# Side-chain changes in a minibinder against *Meiothermus* VapC

Target, the tRNA(fMet)-specific endonuclease VapC (possibly a single domain): MRAVFDTQVYIRALQPNAYPVETALLRLWLDKRRFEVYTSQAQIEEIRRVSRRKIAQTRIGKAKFGALVKLLKSRAVTLTIPAKEIDEVVTADPSDDFILAIALKSKAQLLITDDKHIKPLRKIGHTQILTPAEALQKFGNTRV

Starting minibinder, 74 residues: NEEEEEEKKLTLFKFIIGGDIFDEDEEDDEDFEDFDDDDDDEAFKRYLLRLIKRNRSKISDSDFELLKKGIKLL

The two are predicted to dock like this:
């Protein structure tokens, strides 16, 4: 199943005691291999920008951010999305346009996010929009 | 082979993400931006090795060997 995770899902999963839902979703991706995960160069760069701020303001260490970036480069499909295609995606919050562009270009079946501007859409194109909790409930108990 | 190396790297990354010794670092060292995957995986490897050695007493012998092997593959 093709999926896109919002950047905050990745950042929360770096704190597994505080964010067990997002951590469980990454385990569904990496251990259970339930998802084919798509990202972009823009999303990876956003993670790096968050890393530079979070290290100054949080307890998330450099090793965890470095591991996340290397993990995405090795286990996710990284898309190159021209700025023009991002600009064609118009939302109430322009900072979210790149995540929707990933979902549209990858033809992802799922976009997993808690973002208050994206959640009300429920669907964009063929992409279903779920919260982390909804996604875990739907896919975390599937028997194989 | 490639699959075995990728599985070992995946194990390393999951261990780092889940490990308490990786939750905090001393922020005087600005080298992190230099190995933010632009040019120097060796800086990241050196940082990881320094970190696990500093925290050696918090790491089991088996986990320490697993971490060292995974870091060498980076």
């Amino acid at each position: 199943m093709r999926a896109v995770f919002d950047t905050q899902v990745y950042i929360r999963a770096l704190q597994p005691n505080a964010y067990p839902v997002e951590t469980a979703l990454l385990r569904l991706w990496l251990d259970k291999r339930r998802f084919e995960v798509y990202t972009s160069q823009a999303q990876i760069e956003e993670i790096r920008r968050v890393s530079r701020r979070k290290i100054a303001q949080t307890r998330i260490g450099k090793a965890k951010f470095g591991a996340l970036v290397k993990l995405l480069k090795s286990r996710a499909v990284t898309l190159t999305i021209p700025a023009k295609e991002i600009d064609e995606v118009v939302t109430a919050d322009p900072s979210d346009d790149f995540i929707l562009a990933i979902a549209l270009k990858s033809k992802a079946q799922l976009l997993i996010t808690d973002d208050k501007h994206i959640k009300p859409l429920r669907k964009i194109g063929h992409t279903q929009i779920l919260t982390p909790a909804e996604a875990l409930q739907k896919f975390g108990n599937t028997r194989v | 082979n490639e699959e075995e190396e990728e599985e070992k790297k995946l194990t390393l990354f999951k261990f780092i993400i889940g490990g308490d010794i990786f939750d905090e670092d001393e922020e005087d060292d600005e080298d992190f931006e230099d190995f933010d995957d632009d040019d120097d995986d060796e800086a990241f490897k050196r940082y990881l090795l320094r970190l696990i050695k500093r925290n050696r007493s918090k790491i089991s012998d088996s986990d320490f060997e697993l971490l060292k092997k995974g870091i060498k593959l980076l």

The site was a mostly helical surface of the target, with nonpolar A63, A67 and L71 set among basic residues such as R48, K62, K64, K70 and R75. The binder met it with three helices and an acidic loop between the first and second. All structures and binding outcomes here were computed, and none was tested experimentally.

Each round altered the baseline, the best design up to that point, and changes were carried forward only where stated. Changed positions always refer to the binder.

## Round 1: E24→P

From what the model said, E24→P likely diminished binding. In the acidic loop, E24 had lain against target R59 and formed a salt bridge with it, whereas proline made no lasting contact. Neighbouring binder residues F22 and D25 also lost hydrogen bonds to the backbone of target G61 and K62, respectively. Besides removing the charge, proline may have restricted the loop's shape.

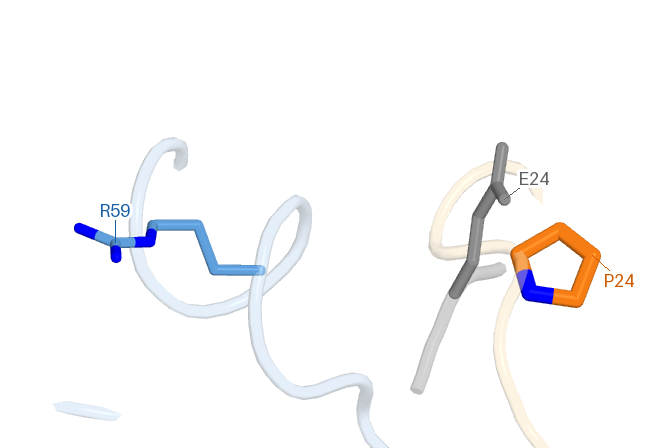
E24→P beside target R59, with the old side chain gray, the new one orange and target residues blue. The close-ups each come from a single predicted structure, whose polar contacts are dashed; only those that persist from model to model count as bonds in the text.

## Round 2: I16→E + D29→Y

With I16→E + D29→Y in place, the binder was predicted to fall far below the baseline. The model could no longer place it with confidence. I16, in helix 1, had covered target A63, K64 and A67, while loop residue D29 had no stable partner. A carboxylate against the alanines was the likelier problem, although the changes were not separated.

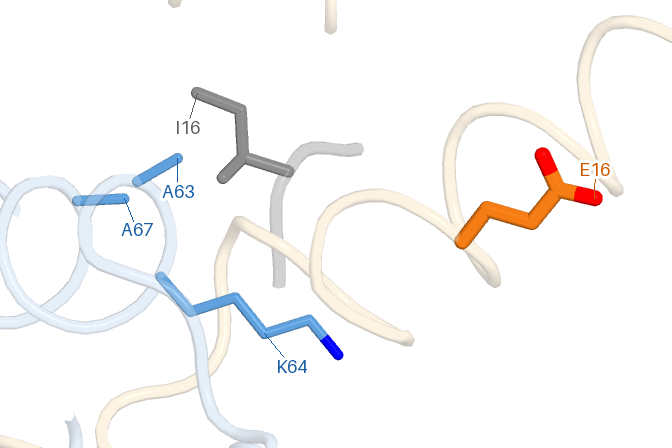
I16→E, overlaid on the earlier pose, with target A63, K64 and A67.

## Round 3: L51→K

With L51→K, the binder was expected to bind about as tightly as the baseline. This helix 3 leucine had only grazed target A63, and lysine found no steady partner, so the position appeared peripheral. A salt bridge arose elsewhere, between binder E7 and target R75, without evident benefit.

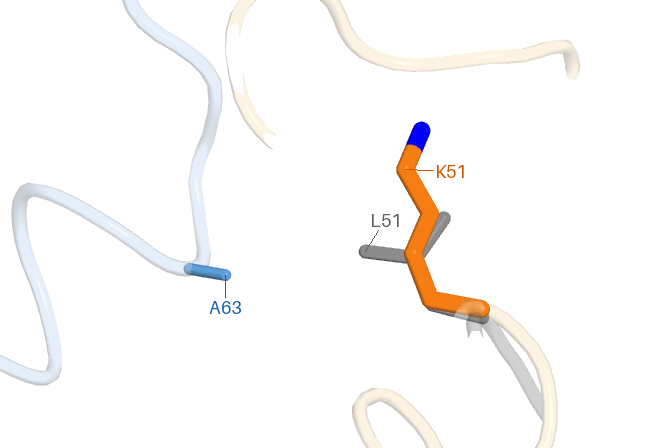
L51→K near target A63.

## Round 4: F13→D + F32→V

On this prediction, F13→D + F32→V would make binding much weaker. No reliable binding arrangement emerged. F13 in helix 1 had rested on target A67, K70 and L71, and F32 in helix 2 on target K62. Aromatic rings can cover both nonpolar residues and the hydrocarbon stems of lysines, and losing either ring could have contributed.

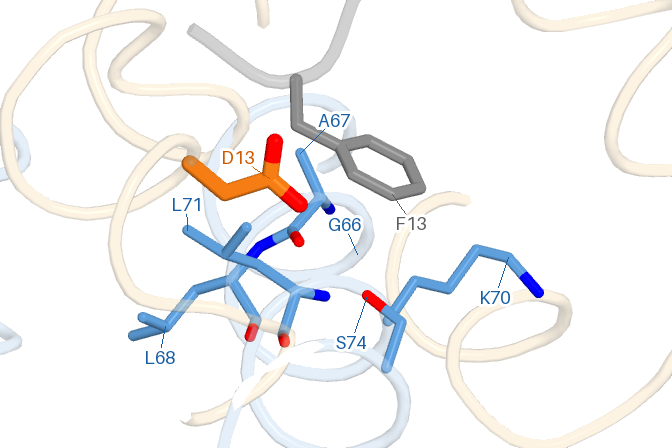
F13→D, overlaid on the earlier pose, with target A67, K70, L71 and their neighbours.

## Round 5: I17→M

The model indicated that I17→M likely reduced binding. I17 in helix 1 had touched target L14 and hydrogen-bonded through its backbone to target K64. Methionine also reached target A67, L68 and L71, but that bond disappeared, as did the salt bridge from binder D23 to target K64 and the bond from binder F22 to target G61. The longer side chain may have gained packing at the expense of the adjoining loop's fit.

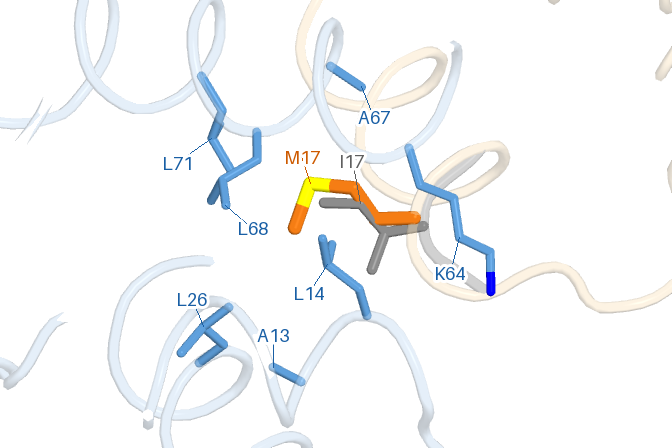
I17→M among target L14, K64, A67, L68 and L71.

## Round 6: I17→R

With I17→R in place, the modelled binder appeared to underperform the baseline by a wide margin. Its placement became uncertain. Arginine presumably brought a bulky positive group into the nonpolar patch around target L14, close to the like-charged target K64. Together with round 5, this suggested a preference for a compact hydrophobic residue.

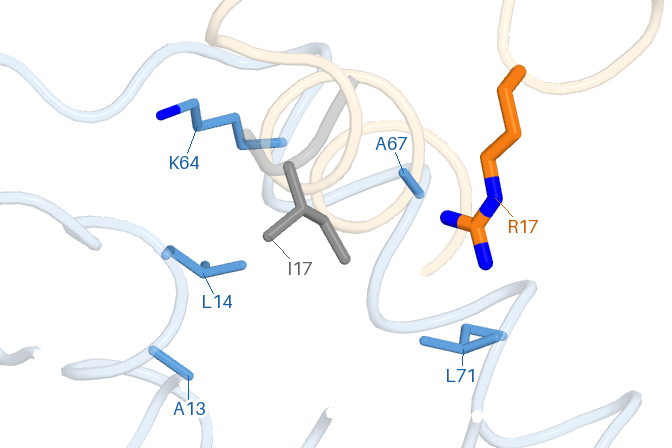
I17→R, overlaid on the earlier pose, with target L14, K64, A67 and L71.

## Round 7: D36→I

With D36→I, the binder was expected to bind more tightly. D36 in helix 2 had formed a salt bridge with target R48. Isoleucine gave this up, kept the backbone hydrogen bond to that arginine, and settled against target F65 and V69. Covering these nonpolar residues was plausibly worth more than the ion pair. Elsewhere, binder G19 gained a backbone bond to target K64 and binder F22 lost its contacts. This design became the baseline.

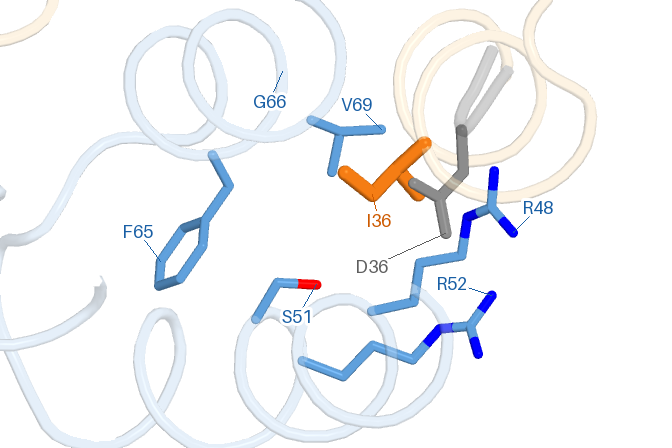
D36→I with target R48, F65 and V69.

## Round 8: F13→Y + G18→F

On this prediction, F13→Y + G18→F would make binding stronger. Both positions lay in helix 1. Tyrosine preserved the contacts with target A67, K70 and L71. G18 had only brushed target P16, whereas phenylalanine spread across target T23, L26, R27 and L30. This newly covered, largely nonpolar surface offered the readiest explanation, but neither change was tried alone. Both were carried forward.

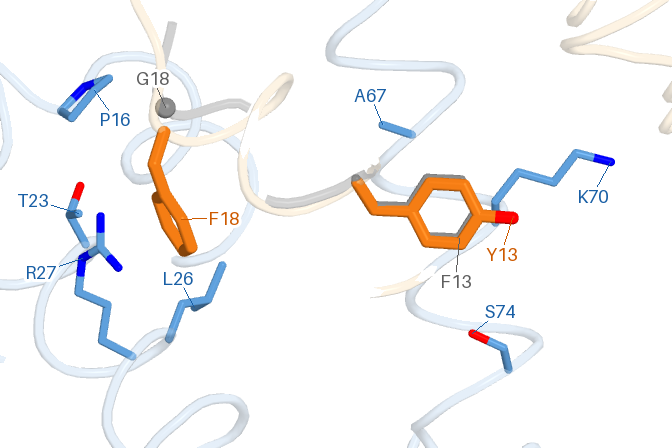
F13→Y + G18→F with target T23, L26, R27, A67 and K70.

## Round 9: I21→P

From what the model said, I21→P likely enhanced binding. The loop isoleucine had no persistent partner, and proline only skimmed target R59 and K64. However, binder D25 and E27 gained backbone hydrogen bonds to target K62, and binder I17 reached target L71. Proline may have acted indirectly, holding the loop in a suitable shape. The change joined the baseline.

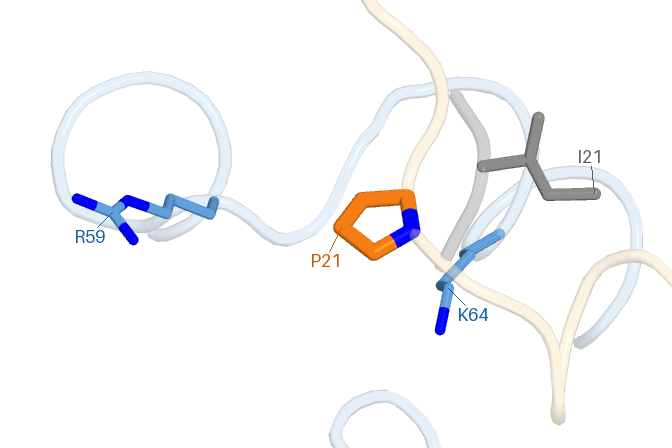
I21→P near target R59 and K64, with the old binder overlaid on the new pose.

## Round 10: I36→V

With I36→V in place, the binder was predicted to bind far less well than the baseline. Valine kept the backbone bond to target R48 and leaned on that residue, but no longer reached target F65. Backbone bonds from binder E27 to target K62 and from binder D39 to target K70 were also lost. Hydrophobicity alone thus seemed insufficient, and isoleucine's extra carbon probably supplied the necessary reach.

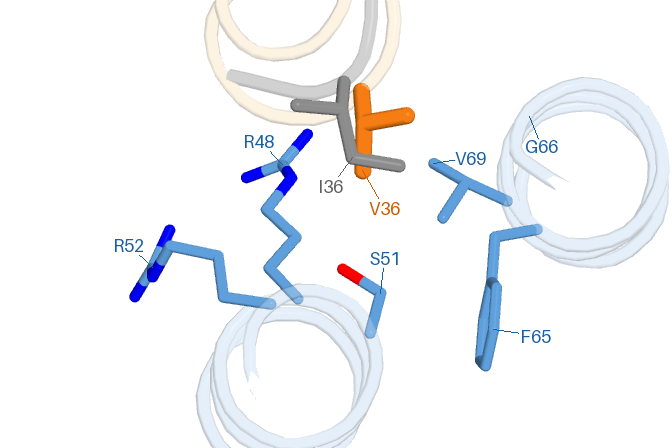
I36→V with target R48, F65 and V69.

## Round 11: F32→D + E33→W

With F32→D + E33→W, the binder was expected to bind less tightly. In helix 2, F32 had contacted target I55 and K62, and aspartate retained only the lysine. E33 had scarcely met target R52, while tryptophan covered target S51, R52, I55 and K62. That coverage apparently fell short of compensating, and binder I17 and G19 lost their backbone bonds to target K64.

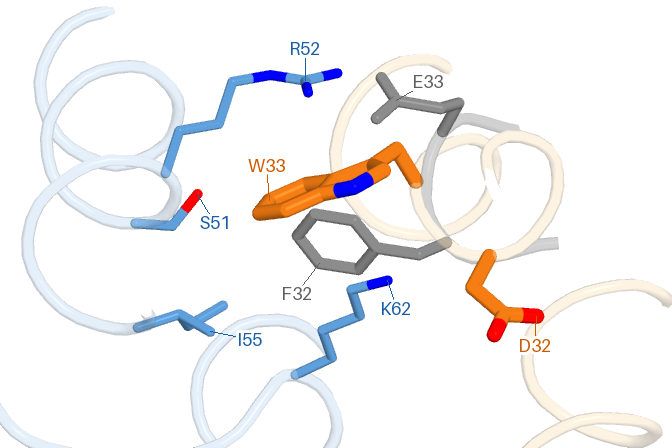
F32→D + E33→W with target S51, R52, I55 and K62.

## Round 12: E33→W + F44→M

On this prediction, E33→W + F44→M would leave binding essentially unchanged. Tryptophan again lay across target R52, I55 and K62. In helix 3, F44 had spanned target G66, A67 and K70, but methionine touched only G66. A gain at one position may have offset a loss at the other, although both could have been nearly neutral. The baseline was retained.

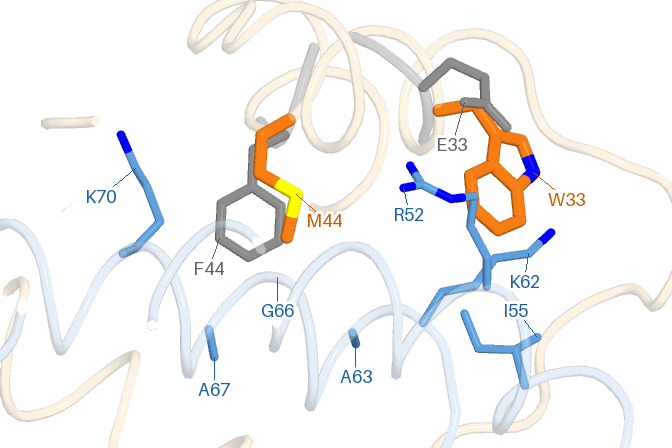
E33→W + F44→M with target R52, I55, K62, G66, A67 and K70.

## Round 13: F32→D

The model indicated that F32→D likely diminished binding greatly. Aspartate held neither target I55 nor K62, despite a charge complementary to the lysine, and binder G19 lost its bond to target K64. The predicted decline was larger than in round 11, suggesting that W33 had partly substituted for the missing ring there. This patch appeared to need nonpolar cover more than a counter-charge.

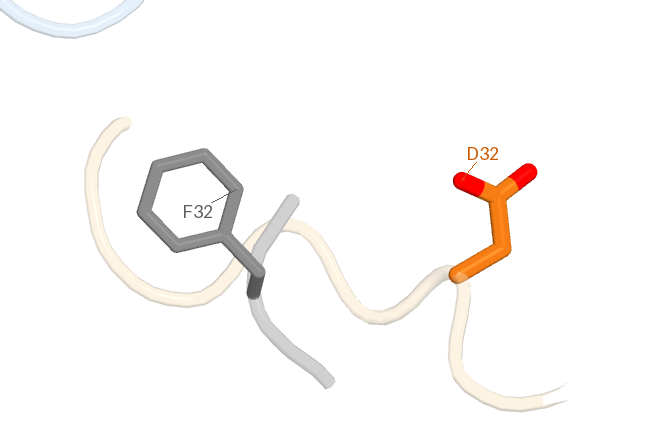
F32→D, with the old binder overlaid on the new pose and no target residue close enough to draw.

## Round 14: D37→E

With D37→E in place, the modelled binder appeared to match the baseline. Both acids at this helix 2 position formed a salt bridge with target R52. The longer glutamate also lay along the arginine but approached target E45, so repulsion may have cancelled any packing gain. Aspartate was kept.

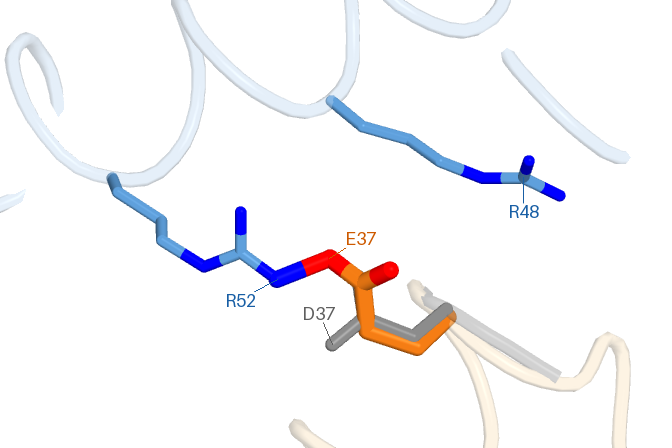
D37→E with target R48 and R52.

## Round 15: F32→Q + F44→L

With F32→Q + F44→L, the binder was expected to bind much less tightly. Glutamine lost target I55 and K62, while leucine kept target K70 but not G66 or A67. The binder shifted on the target, and its G19 and E24 lost hydrogen bonds to target K64 and K62, respectively. A polar residue at 32 could explain the decline, as in round 13, but the share of F44→L remained unresolved.

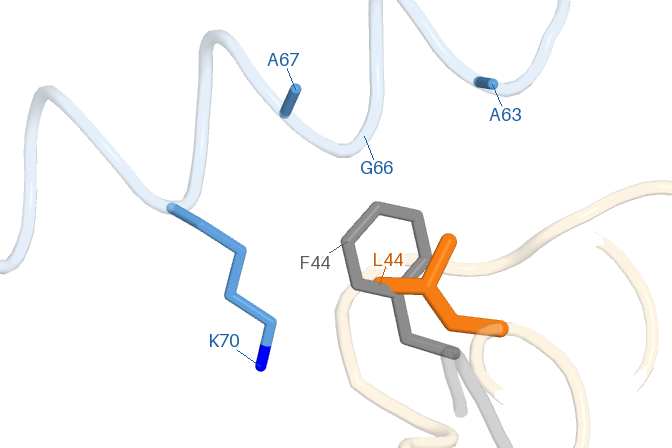
F44→L with target A63, G66, A67 and K70.

## Round 16: D25→N + D28→L

On this prediction, D25→N + D28→L would make binding weaker. D25 had bonded through its backbone to target K62, which D28 had lightly touched, and neither replacement stayed in contact. Removing negative charge from the loop may have lessened its attraction to this basic region, though the individual effects were unknown.

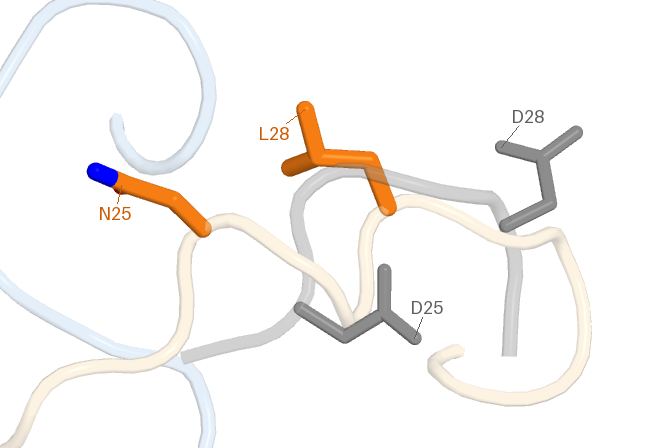
D25→N + D28→L, with no target residue close enough to draw.

## Round 17: D25→E

From what the model said, D25→E likely weakened binding sharply. Glutamate made only a glancing contact with target R59 and lost the backbone bond to target K62. Binder E24 and E27 also lost contacts with that lysine. Since charge was conserved, it could not be the whole requirement at 25, and the shorter aspartate may have supported the loop's geometry.

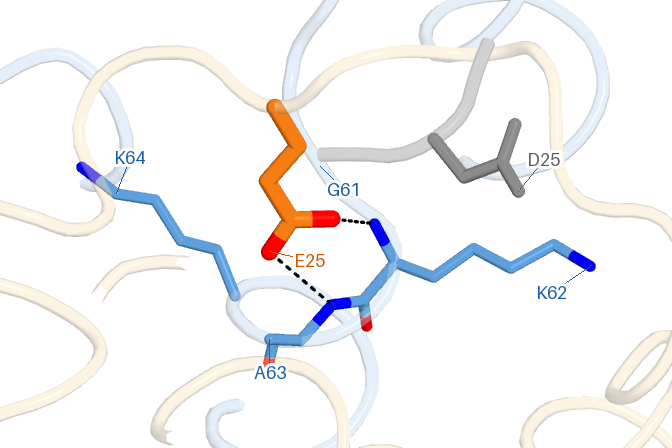
D25→E near target G61, K62, A63 and K64, with the old binder overlaid on the new pose.

## Round 18: G19→I

With G19→I in place, the binder was predicted to underperform the baseline. Just after helix 1, the backbone of G19 had bonded to target K64, whereas isoleucine made no lasting contact. Binder D20 and D29 gained salt bridges, but binder D25 and E27 lost their backbone bonds to target K62. Glycine may have permitted a turn that a branched residue could not readily adopt.

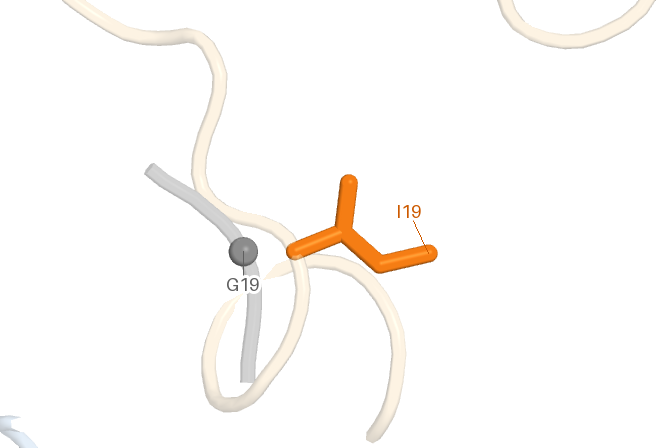
G19→I, with no target residue close enough to draw.

## Round 19: L10→I

With L10→I, the binder was expected to bind far less tightly. L10 in helix 1 had rested against target R75, and isoleucine kept that contact while adding target L71. Meanwhile, binder I17 lost target L71 and binder G19 lost its bond to target K64. Branching nearer the backbone may have displaced the helix, but the contacts did not clearly explain so large an effect.

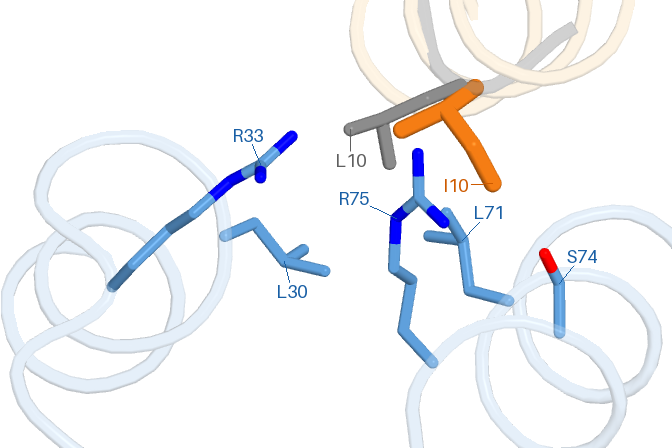
L10→I with target L30, R33, L71, S74 and R75.

## Final design and preferences of the site

The best design was the round 9 baseline, carrying F13→Y + G18→F + I21→P + D36→I. It had a confidently modelled interface and was predicted to bind far better than the starting binder.

Final sequence: NEEEEEEKKLTLYKFIIFGDPFDEDEEDDEDFEDFIDDDDDEAFKRYLLRLIKRNRSKISDSDFELLKKGIKLL

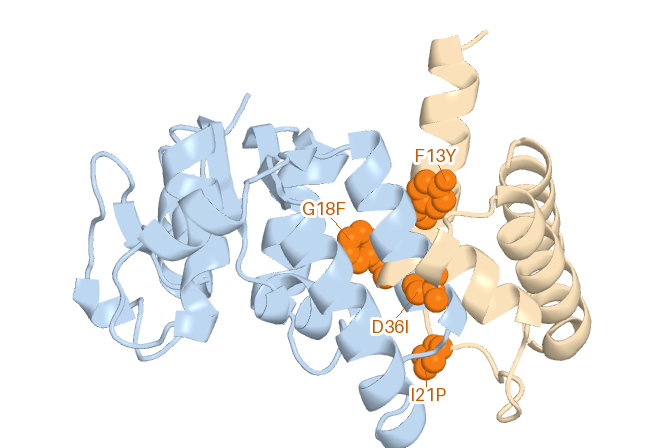
The final complex, with the target pale blue, the binder pale orange and side chains that differ from the start as orange spheres.

The predictions favored closely fitted nonpolar side chains. In binder helix 1, these were leucine at 10, an aromatic ring at 13, and isoleucines at 16 and 17 over the surface around target A67. The favored design also placed F18 against target L26 and L30, although its benefit was not separated from that of Y13. In binder helix 2, the model favored phenylalanine at 32 over target I55 and K62, and isoleucine at 36 to reach target F65. Binder F44 covered target G66, A67 and K70, but was never changed alone.

In the binder loop, the predictions favored G19, P21, E24 and D25, apparently in part for positioning hydrogen bonds to target K62 and K64. Binder E7, D37, D39 and D41 paired with the site's basic residues, and either acid served at 37. Binder position 51 tolerated lysine.

The predictions argued against charged or polar residues on the nonpolar patches, proline at 24 and a branched residue at 19. They also disfavored several seemingly conservative changes, namely L10→I, I17→M, D25→E and I36→V, suggesting that side-chain length and shape mattered here as well as chemical class.